Q: The target is an OsmC family protein from Rhodobacterales, or possibly one domain of it: MQLEVSFRKVAGTGAALGWAGSRTVVADRRAGSAGGLGLGLSGGELMALALGAGYFNQLHFSAEALGIEISDAEVDVRVDFDGDPLRVAGATVDVRLAVEGSEADKARLLEHAERESTISGSVVNGFPVSISQG

The starting minibinder is: SEKMKKVKQKLREHEERRMKMRKEHIKMVDQHLKDNAKNGGNDLDAGLKLIDKIMGHERKAQKEHIPLAKEELKVKKEDQ

Co-folded model of the target and the binder:
């Protein structure tokens, strides 16, 4: 399975439109940062959102797999940047979960989600990235 | 169920319309690039208006999706 996204600069601005399938985002920098206008999400923000959305979605995949109903979920992500050039040094995903059921059900769901999470599991394992010029 | 098949058909048709919208948006960005070049470049106002217009279309598409998502959930509960 392969997922493709595309970004196109909007001429006359420092911003881009990005497409993931049929969904659209704006990519940019903060106002004044390398010509940014603050119109959209930075690369770092998109990375943090990927970790958060990925984990949130995994909670629901795990809930379905275990037959447990989620009544509430909060996912907070902190990404630490360090170095020159600046790199991601680490990330923390904090989860607050409430389920219809026992504390044992909640613990089973959380354990399953941590084991099966696609995005956080991919980041922990690492993966190659190649950059080419067309 | 027959109801679920019909709802899934509506969702598929909605997704197809959104993919067509993406193609039109890419054409709009390409045309804007040409227009910007003819007008001496660096037309910030036109670029900002294009971004707003395309994101407005995205907001409208989400509004159209919500009732279909509600219908799917209702049918899932009826089928249980």
């Amino acid at each position: 399975m392969q997922l493709e996204v595309s970004f196109r600069k909007v001429a006359g601005t420092g911003a881009a439109l990005g497409w993931a399938g049929s969904r659209t985002v704006v990519a940019d920098r903060r106002a004044g940062s390398a010509g940014g206008l603050g119109l959209g999400l930075s690369g770092g923000e998109l990375m943090a959102l990927a970790l958060g959305a990925g984990y949130f979605n995994q909670l629901h995949f795990s809930a379905e797999a275990l037959g447990i109903e989620i009544s509430d979920a909060e996912v907070d992500v902190r990404v630490d940047f360090d170095g020159d050039p600046l790199r991601v040094a680490g990330a923390t995903v904090d989860v607050r979960l409430a389920v219809e059921g026992s504390e044992a059900d909640k613990a089973r769901l959380l354990e399953h989600a941590e084991r099966e999470s696609t995005i956080s599991g991919s980041v922990v394992n690492g993966f190659p990235v190649s950059i080419s010029q067309g | 169920s027959e109801k679920m098949k019909k709802v899934k058909q509506k969702l598929r048709e909605h997704e197809e319309r959104r993919m067509k919208m993406r193609k039109e948006h890419i054409k709009m960005v390409d045309q804007h690039l040409k227009d910007n070049a003819k007008n001496g470049g660096n037309d910030l106002d036109a670029g900002l208006k294009l971004i707003d217009k395309i994101m407005g279309h995205e907001r409208k598409a989400q509004k159209e999706h919500i009732p279909l998502a509600k219908e799917e959930l209702k049918v899932k509960k009826e089928d249980q």

A: Every structure and binding outcome discussed here is computed rather than measured.

Q: The first candidate is I26→E/L73→H. Binder I26, in helix 1, rests against target W19, while L73, in helix 2, has no stable contact. What does the pair do to affinity?

A: It raises predicted affinity greatly and becomes the working design. E26 still lies against W19, and H73 makes no lasting contact. Binder V29 now meets target R8, while binder R18 loses a backbone hydrogen bond to target S22. An acid may suit the neighbourhood of positively charged R8, but neither mutation can take sole credit.

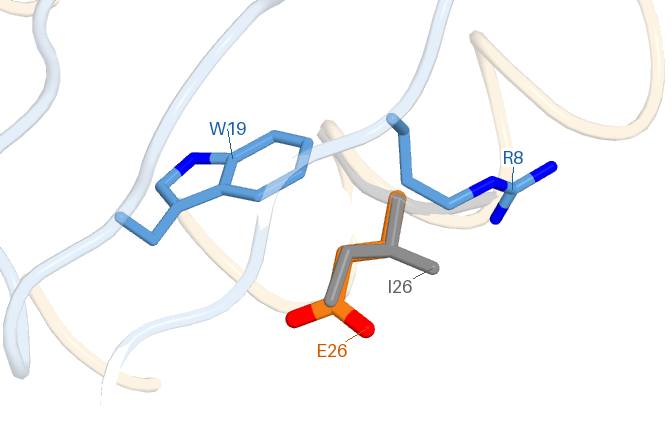
I26→E near target R8 and W19, with the old side chain gray, the new one orange and target residues blue. Each close-up shows one of several predicted models, with close polar atoms joined by dashes; the description keeps to bonds found in a majority of the models.

Q: Binder E26 lies on target W19, and D30, a turn further on, forms a salt bridge with target R8. Would E26→A/D30→E count as affinity maturation?

A: No, it severely erodes predicted affinity. E30 keeps the bridge, but A26 loses W19, and binder R22 trades its hydrogen bond to target G21 for one to target S6. Lost packing, lost charge or the longer acid could each be responsible.

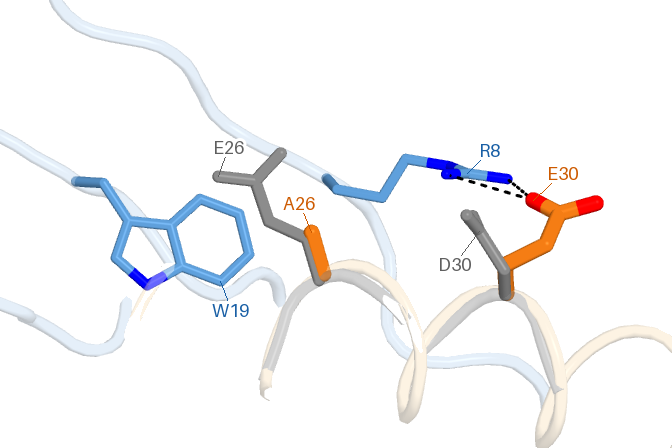
E26→A/D30→E beside target R8 and W19.

Q: Binder G47, in helix 2, grazes target V10, A11 and T13. Is binding lost with E26→F/G47→A, which also replaces the glutamate on target W19?

A: Yes, predicted binding declines sharply. F26 keeps the W19 contact and binder H25 gains one, while A47 still only grazes its neighbours. However, binder L44 leaves target T13, and binder E58 loses a hydrogen bond to target T24. Perhaps the acid is missed, or the added methyl shifts helix 2.

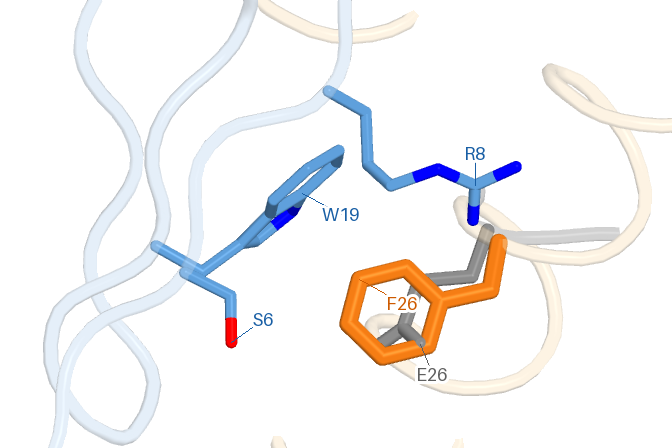
E26→F with target S6, R8 and W19.

Q: Binder K34 has no regular partner, whereas E58, in helix 2, touches target R23 and hydrogen-bonds to the backbone and side chain of target T24. Should K34→V/E58→Q go into a maturation round?

A: It is optional, since predicted binding seems unaffected, and the working design stays. V34 finds no partner either. Q58 keeps only the T24 packing and backbone bond, suggesting that the charge is dispensable.

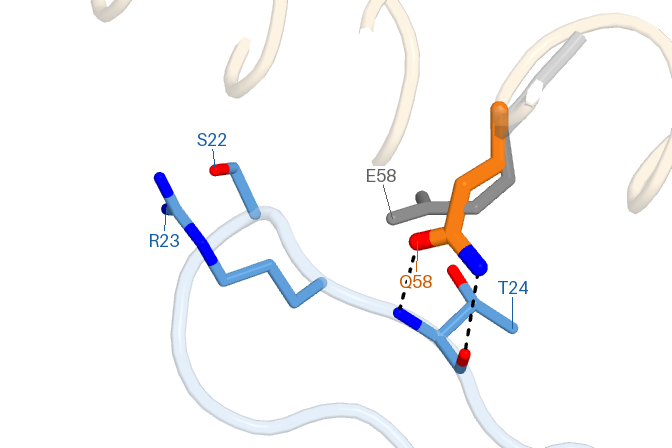
E58→Q beside target S22, R23 and T24.

Q: How does E26→D, shortening the acid on target W19, affect affinity?

A: It leaves predicted affinity about level, so E26 stays. D26 gives up W19 for a salt bridge and a backbone hydrogen bond with target R8, while other hydrogen bonds rearrange. Since either acid serves, charge may matter more here than covering the tryptophan.

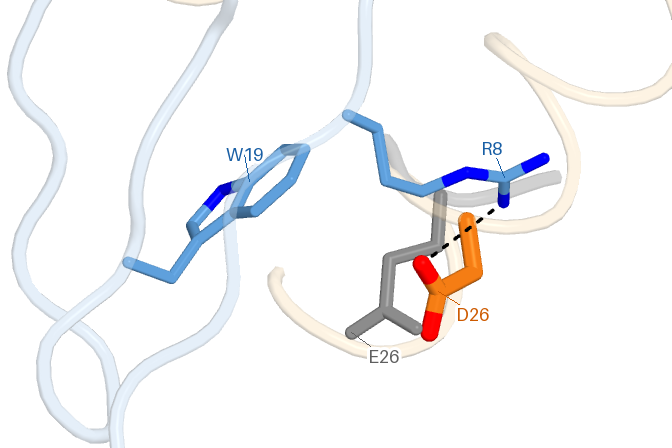
E26→D with target R8 and W19.

Q: Binder R18, in helix 1, presses against target R23 despite their like charges, and H65, in helix 2, brushes it. Would R18→M/H65→D mature affinity?

A: No, it erodes predicted affinity. D65 gains a salt bridge to R23, but binder E15 loses its own, and M18 only skims target S22 and R23. The new bridge may simply displace the old one, though that does not fully explain the decline.

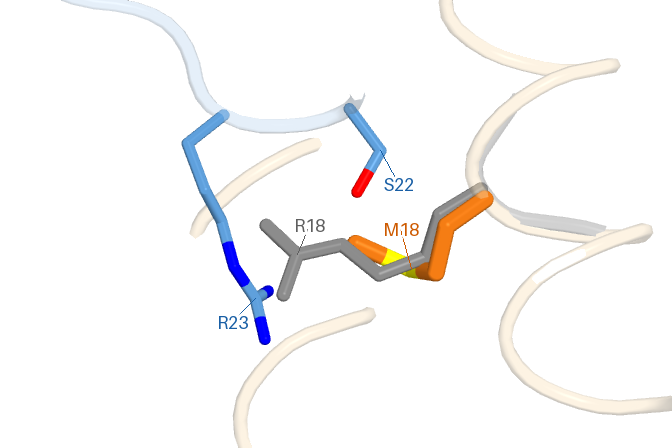
R18→M near target S22 and R23.

Q: In helix 2, binder I54 sits on target L17, and M55 on target T24 and V26. Does I54→F/M55→H cost binding?

A: Yes, predicted binding falls steeply. F54 spreads across target L17, W19, T24 and V26, while H55 keeps only V26. Binder E58 loses its backbone bond to T24, and binder E15 and E58 both let go of target R23. The rigid rings may fit this surface poorly, disturbing the contacts alongside.

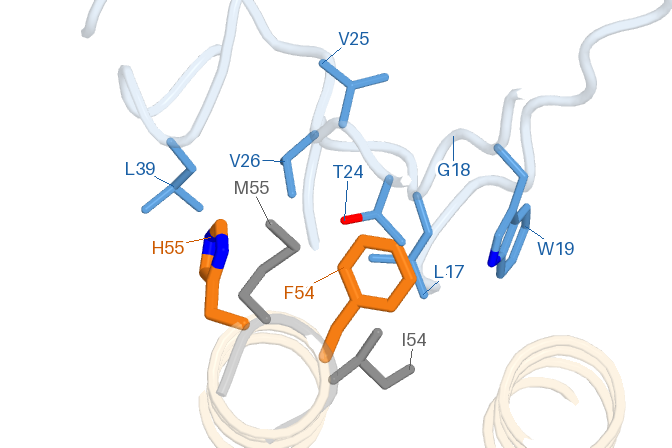
I54→F/M55→H among target L17, W19, T24 and V26.

Q: Binder R22, in helix 1, lies along target W19 and hydrogen-bonds to the backbone of target G21, while D30 pairs with target R8. Does R22→K/D30→P belong in a maturation round?

A: No, it seems to undermine predicted binding badly. K22 retains W19 but loses the hydrogen bond, and P30 has no stable contact. Proline also lacks the backbone NH a helix uses, so distortion may compound those losses.

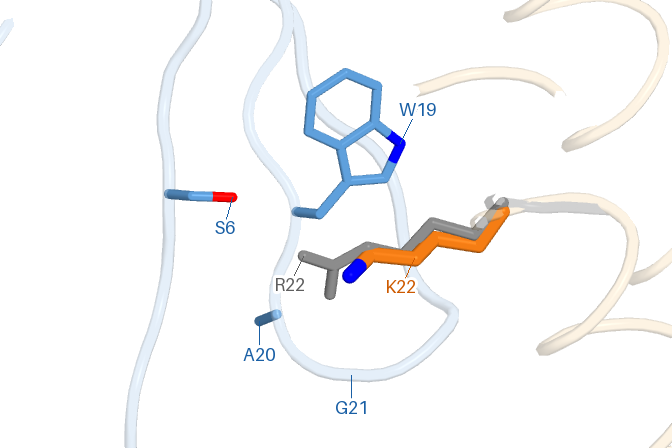
R22→K near target W19 and G21.

Q: Binder H25, in helix 1, only brushes target W19. What does H25→D do to affinity?

A: It raises predicted affinity, and D25 joins the working design. The contact with W19 remains faint, and binder E58 even loses a hydrogen bond to target T24, so contacts do not explain the gain. Extra negative charge on the helix facing target R8 might help.

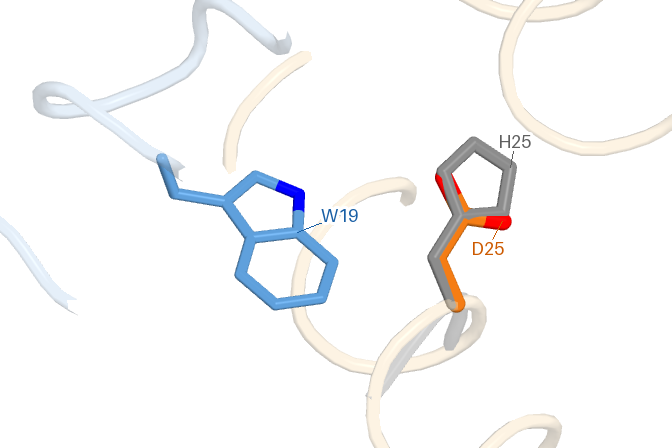
H25→D beside target W19.

Q: D30→Y/M55→S replaces the binder's acid on target R8 and its methionine on target T24 and V26. Is that affinity maturation?

A: No, predicted affinity collapses. The binder has no reliable modelled placement, so new contacts cannot be read. Removing a salt bridge from one helix and nonpolar bulk from the other may be too much together.

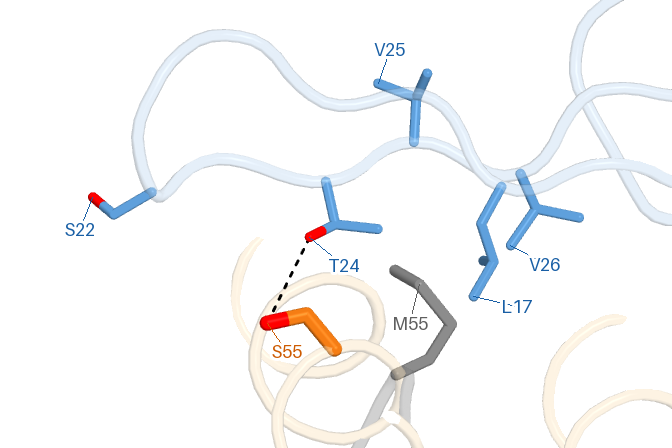
M55→S with target L17, T24 and V26.

Q: Binder R18 touches target S22 and R23, and E26 rests on target W19. Is binding lost with R18→L/E26→I?

A: Yes, predicted binding drops heavily. L18 keeps S22 and avoids the charge repulsion, and I26 still covers W19. The result fits a preference for an acid at 26, though L18 may share the blame.

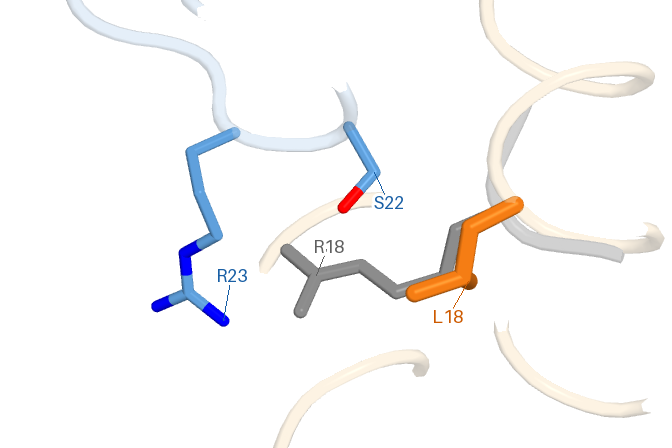
R18→L beside target S22 and R23.

Q: Should D30→I, replacing the binder's salt bridge partner for target R8, enter a maturation round?

A: No, it seems to weaken predicted binding. I30 lies against R8 but cannot pair with its charge. As a single mutation, it suggests that nonpolar contact is no substitute for this bridge.

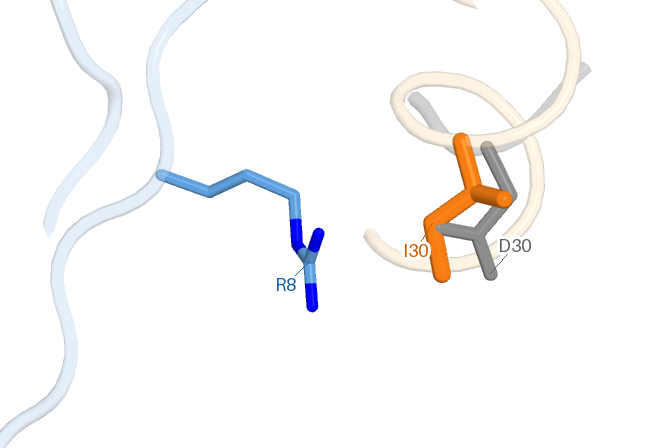
D30→I next to target R8.

Q: In helix 1, binder K20 has no consistent contact, and L33 grazes target A11. What happens to affinity with K20→A/L33→E?

A: Predicted affinity rises, and both mutations enter the working design. E33 joins D30 in forming a salt bridge to target R8, while A20 stays off the interface. The added bridge is a plausible cause, but removing the lysine also makes the binder more negative and may contribute.

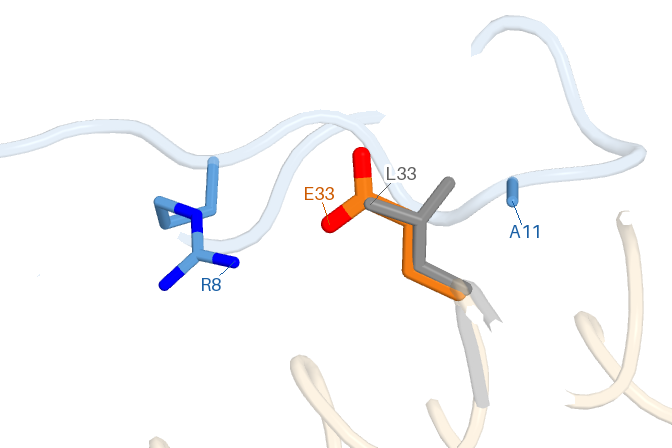
K20→A/L33→E is shown at position 33, with target R8 and A11.

Q: Binder I51, in helix 2, nestles against target V10. Would I51→S be considered affinity-maturing?

A: No, it erodes predicted affinity drastically. S51 loses V10 and hardly reaches target L17 and V26. A small polar side chain probably leaves this hydrophobic patch unfilled.

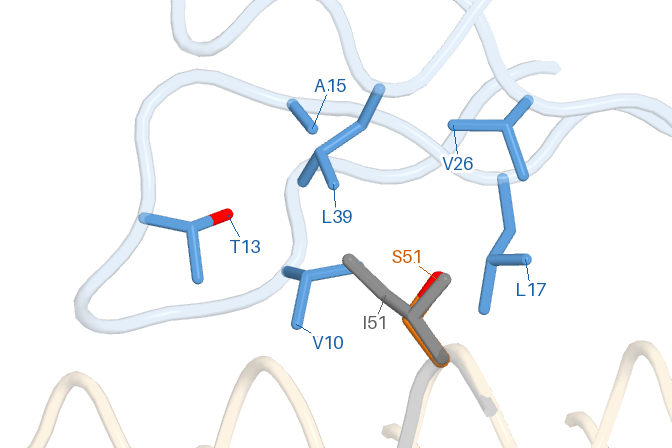
I51→S among target V10, L17, V26 and L39.

Q: Binder G41, in the loop between the helices, skims target G12. Does binding suffer with G41→N?

A: No, predicted binding is preserved, and the working design keeps glycine. N41 has no lasting target contact. Asparagine often tolerates the backbone angles of loop glycines, which may explain the indifference.

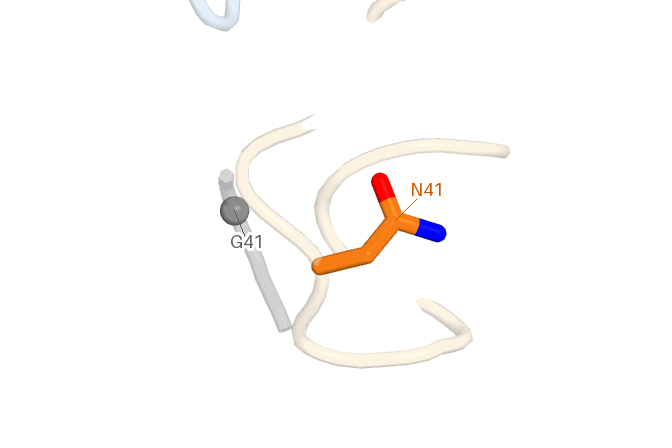
G41→N, with no target residue close enough to be drawn.

Q: Binder R18 now rests on target S22, while E58 touches target T24 and bonds to its backbone. Is R18→S/E58→T one for the maturation round?

A: It is optional, with little predicted change, and is not carried forward. S18 hardly meets S22, while T58 stays against T24 with a hydrogen bond to its side chain instead. Neither position seems to require a long, charged residue.

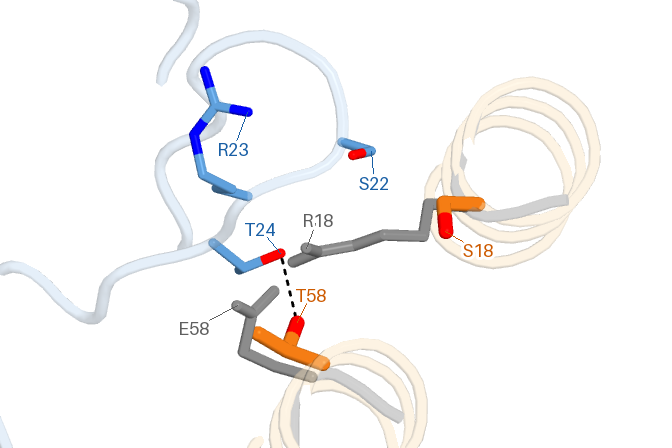
R18→S/E58→T near target S22, R23 and T24.

Q: Binder R22 touches target W19 and bonds to the G21 backbone. H32, in helix 1, touches target A11 and bonds to its backbone. How does R22→T/H32→R change affinity?

A: It reduces predicted affinity. R32 keeps both A11 interactions, but T22 holds only W19. Binder E33 loses its bridge to target R8, although binder E15 regains one to target R23. The missing G21 bond, or a new positive charge competing for E33, could explain this.

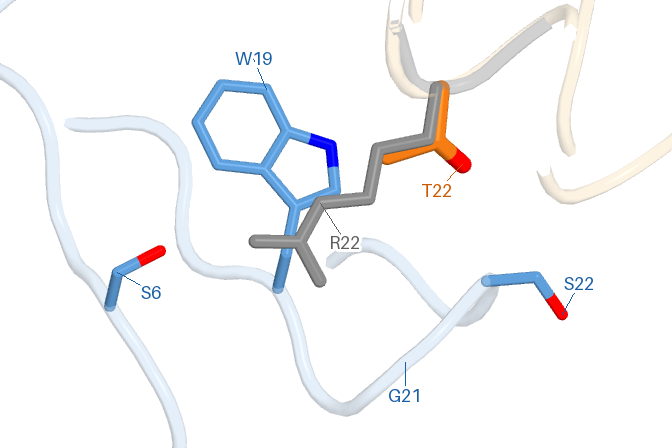
R22→T near target W19 and G21.

Q: With binder D30 bridging to target R8 and I51 on target V10, would D30→S/I51→R mature affinity?

A: No, predicted affinity falls a long way. S30 offers R8 only a hydrogen bond. R51 leaves V10, touching target V26 and bonding to the backbone of target L39. Those contacts apparently cannot repay a lost salt bridge and a charge placed in a hydrophobic patch.

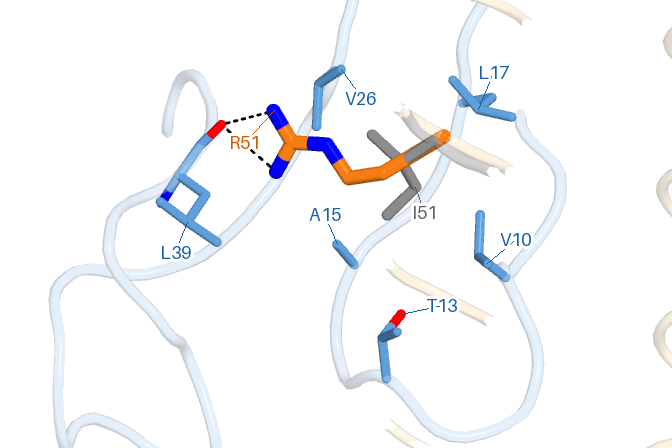
I51→R among target V10, V26 and L39.

Q: Is binding lost with R18→N alone, replacing the binder arginine on target S22?

A: No, predicted binding holds, and R18 stays. N18 only brushes S22, so the arginine's contact probably adds little.

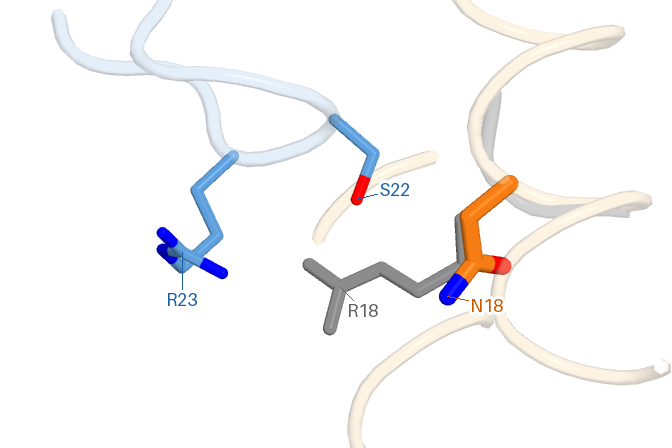
R18→N beside target S22 and R23.

Q: Which design is best overall?

A: The working design with K20→A/H25→D/I26→E/L33→E/L73→H, which has a confidently modelled interface and is predicted to bind far better than the start: SEKMKKVKQKLREHEERRMAMRKEDEKMVDQHEKDNAKNGGNDLDAGLKLIDKIMGHERKAQKEHIPLAKEEHKVKKEDQ

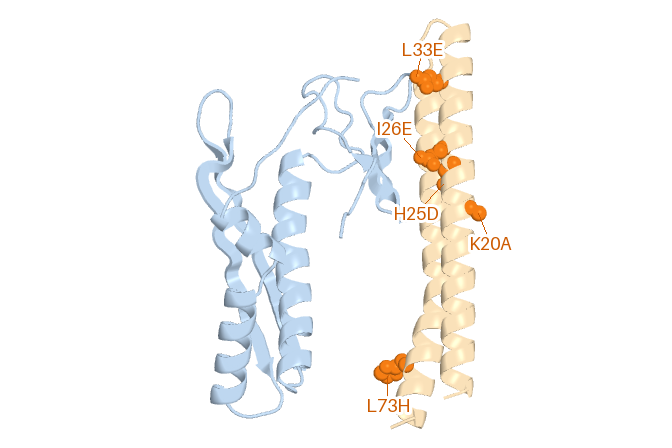
The final complex, with the target pale blue, the binder pale orange and side chains that differ from the start as orange spheres.

Q: What does this target want from a binder?

A: The predictions favor acids along helix 1, around target R8: binder D30 and E33 for salt bridges, glutamate or aspartate at 26, and aspartate at 25. They also favor keeping binder R22, which covers target W19 and reaches the G21 backbone, although it is only ever changed alongside another residue.

On helix 2, they favor aliphatic side chains, most clearly binder I51 against target V10. I54 on target L17 and M55 on target T24 and V26 also look worth keeping, on evidence from paired mutations. Binder H32 and N36 on target A11, L44 on target T13, L48 on target L39, and E15 and M19 on target S22 complete the modelled interface, though their individual importance is untested.

Binder positions 18, 41 and 58 accept some polar replacements with little predicted effect. The predictions argue against removing the acid at 26 or 30, putting a small polar or charged residue at 51, or placing rings at both 54 and 55.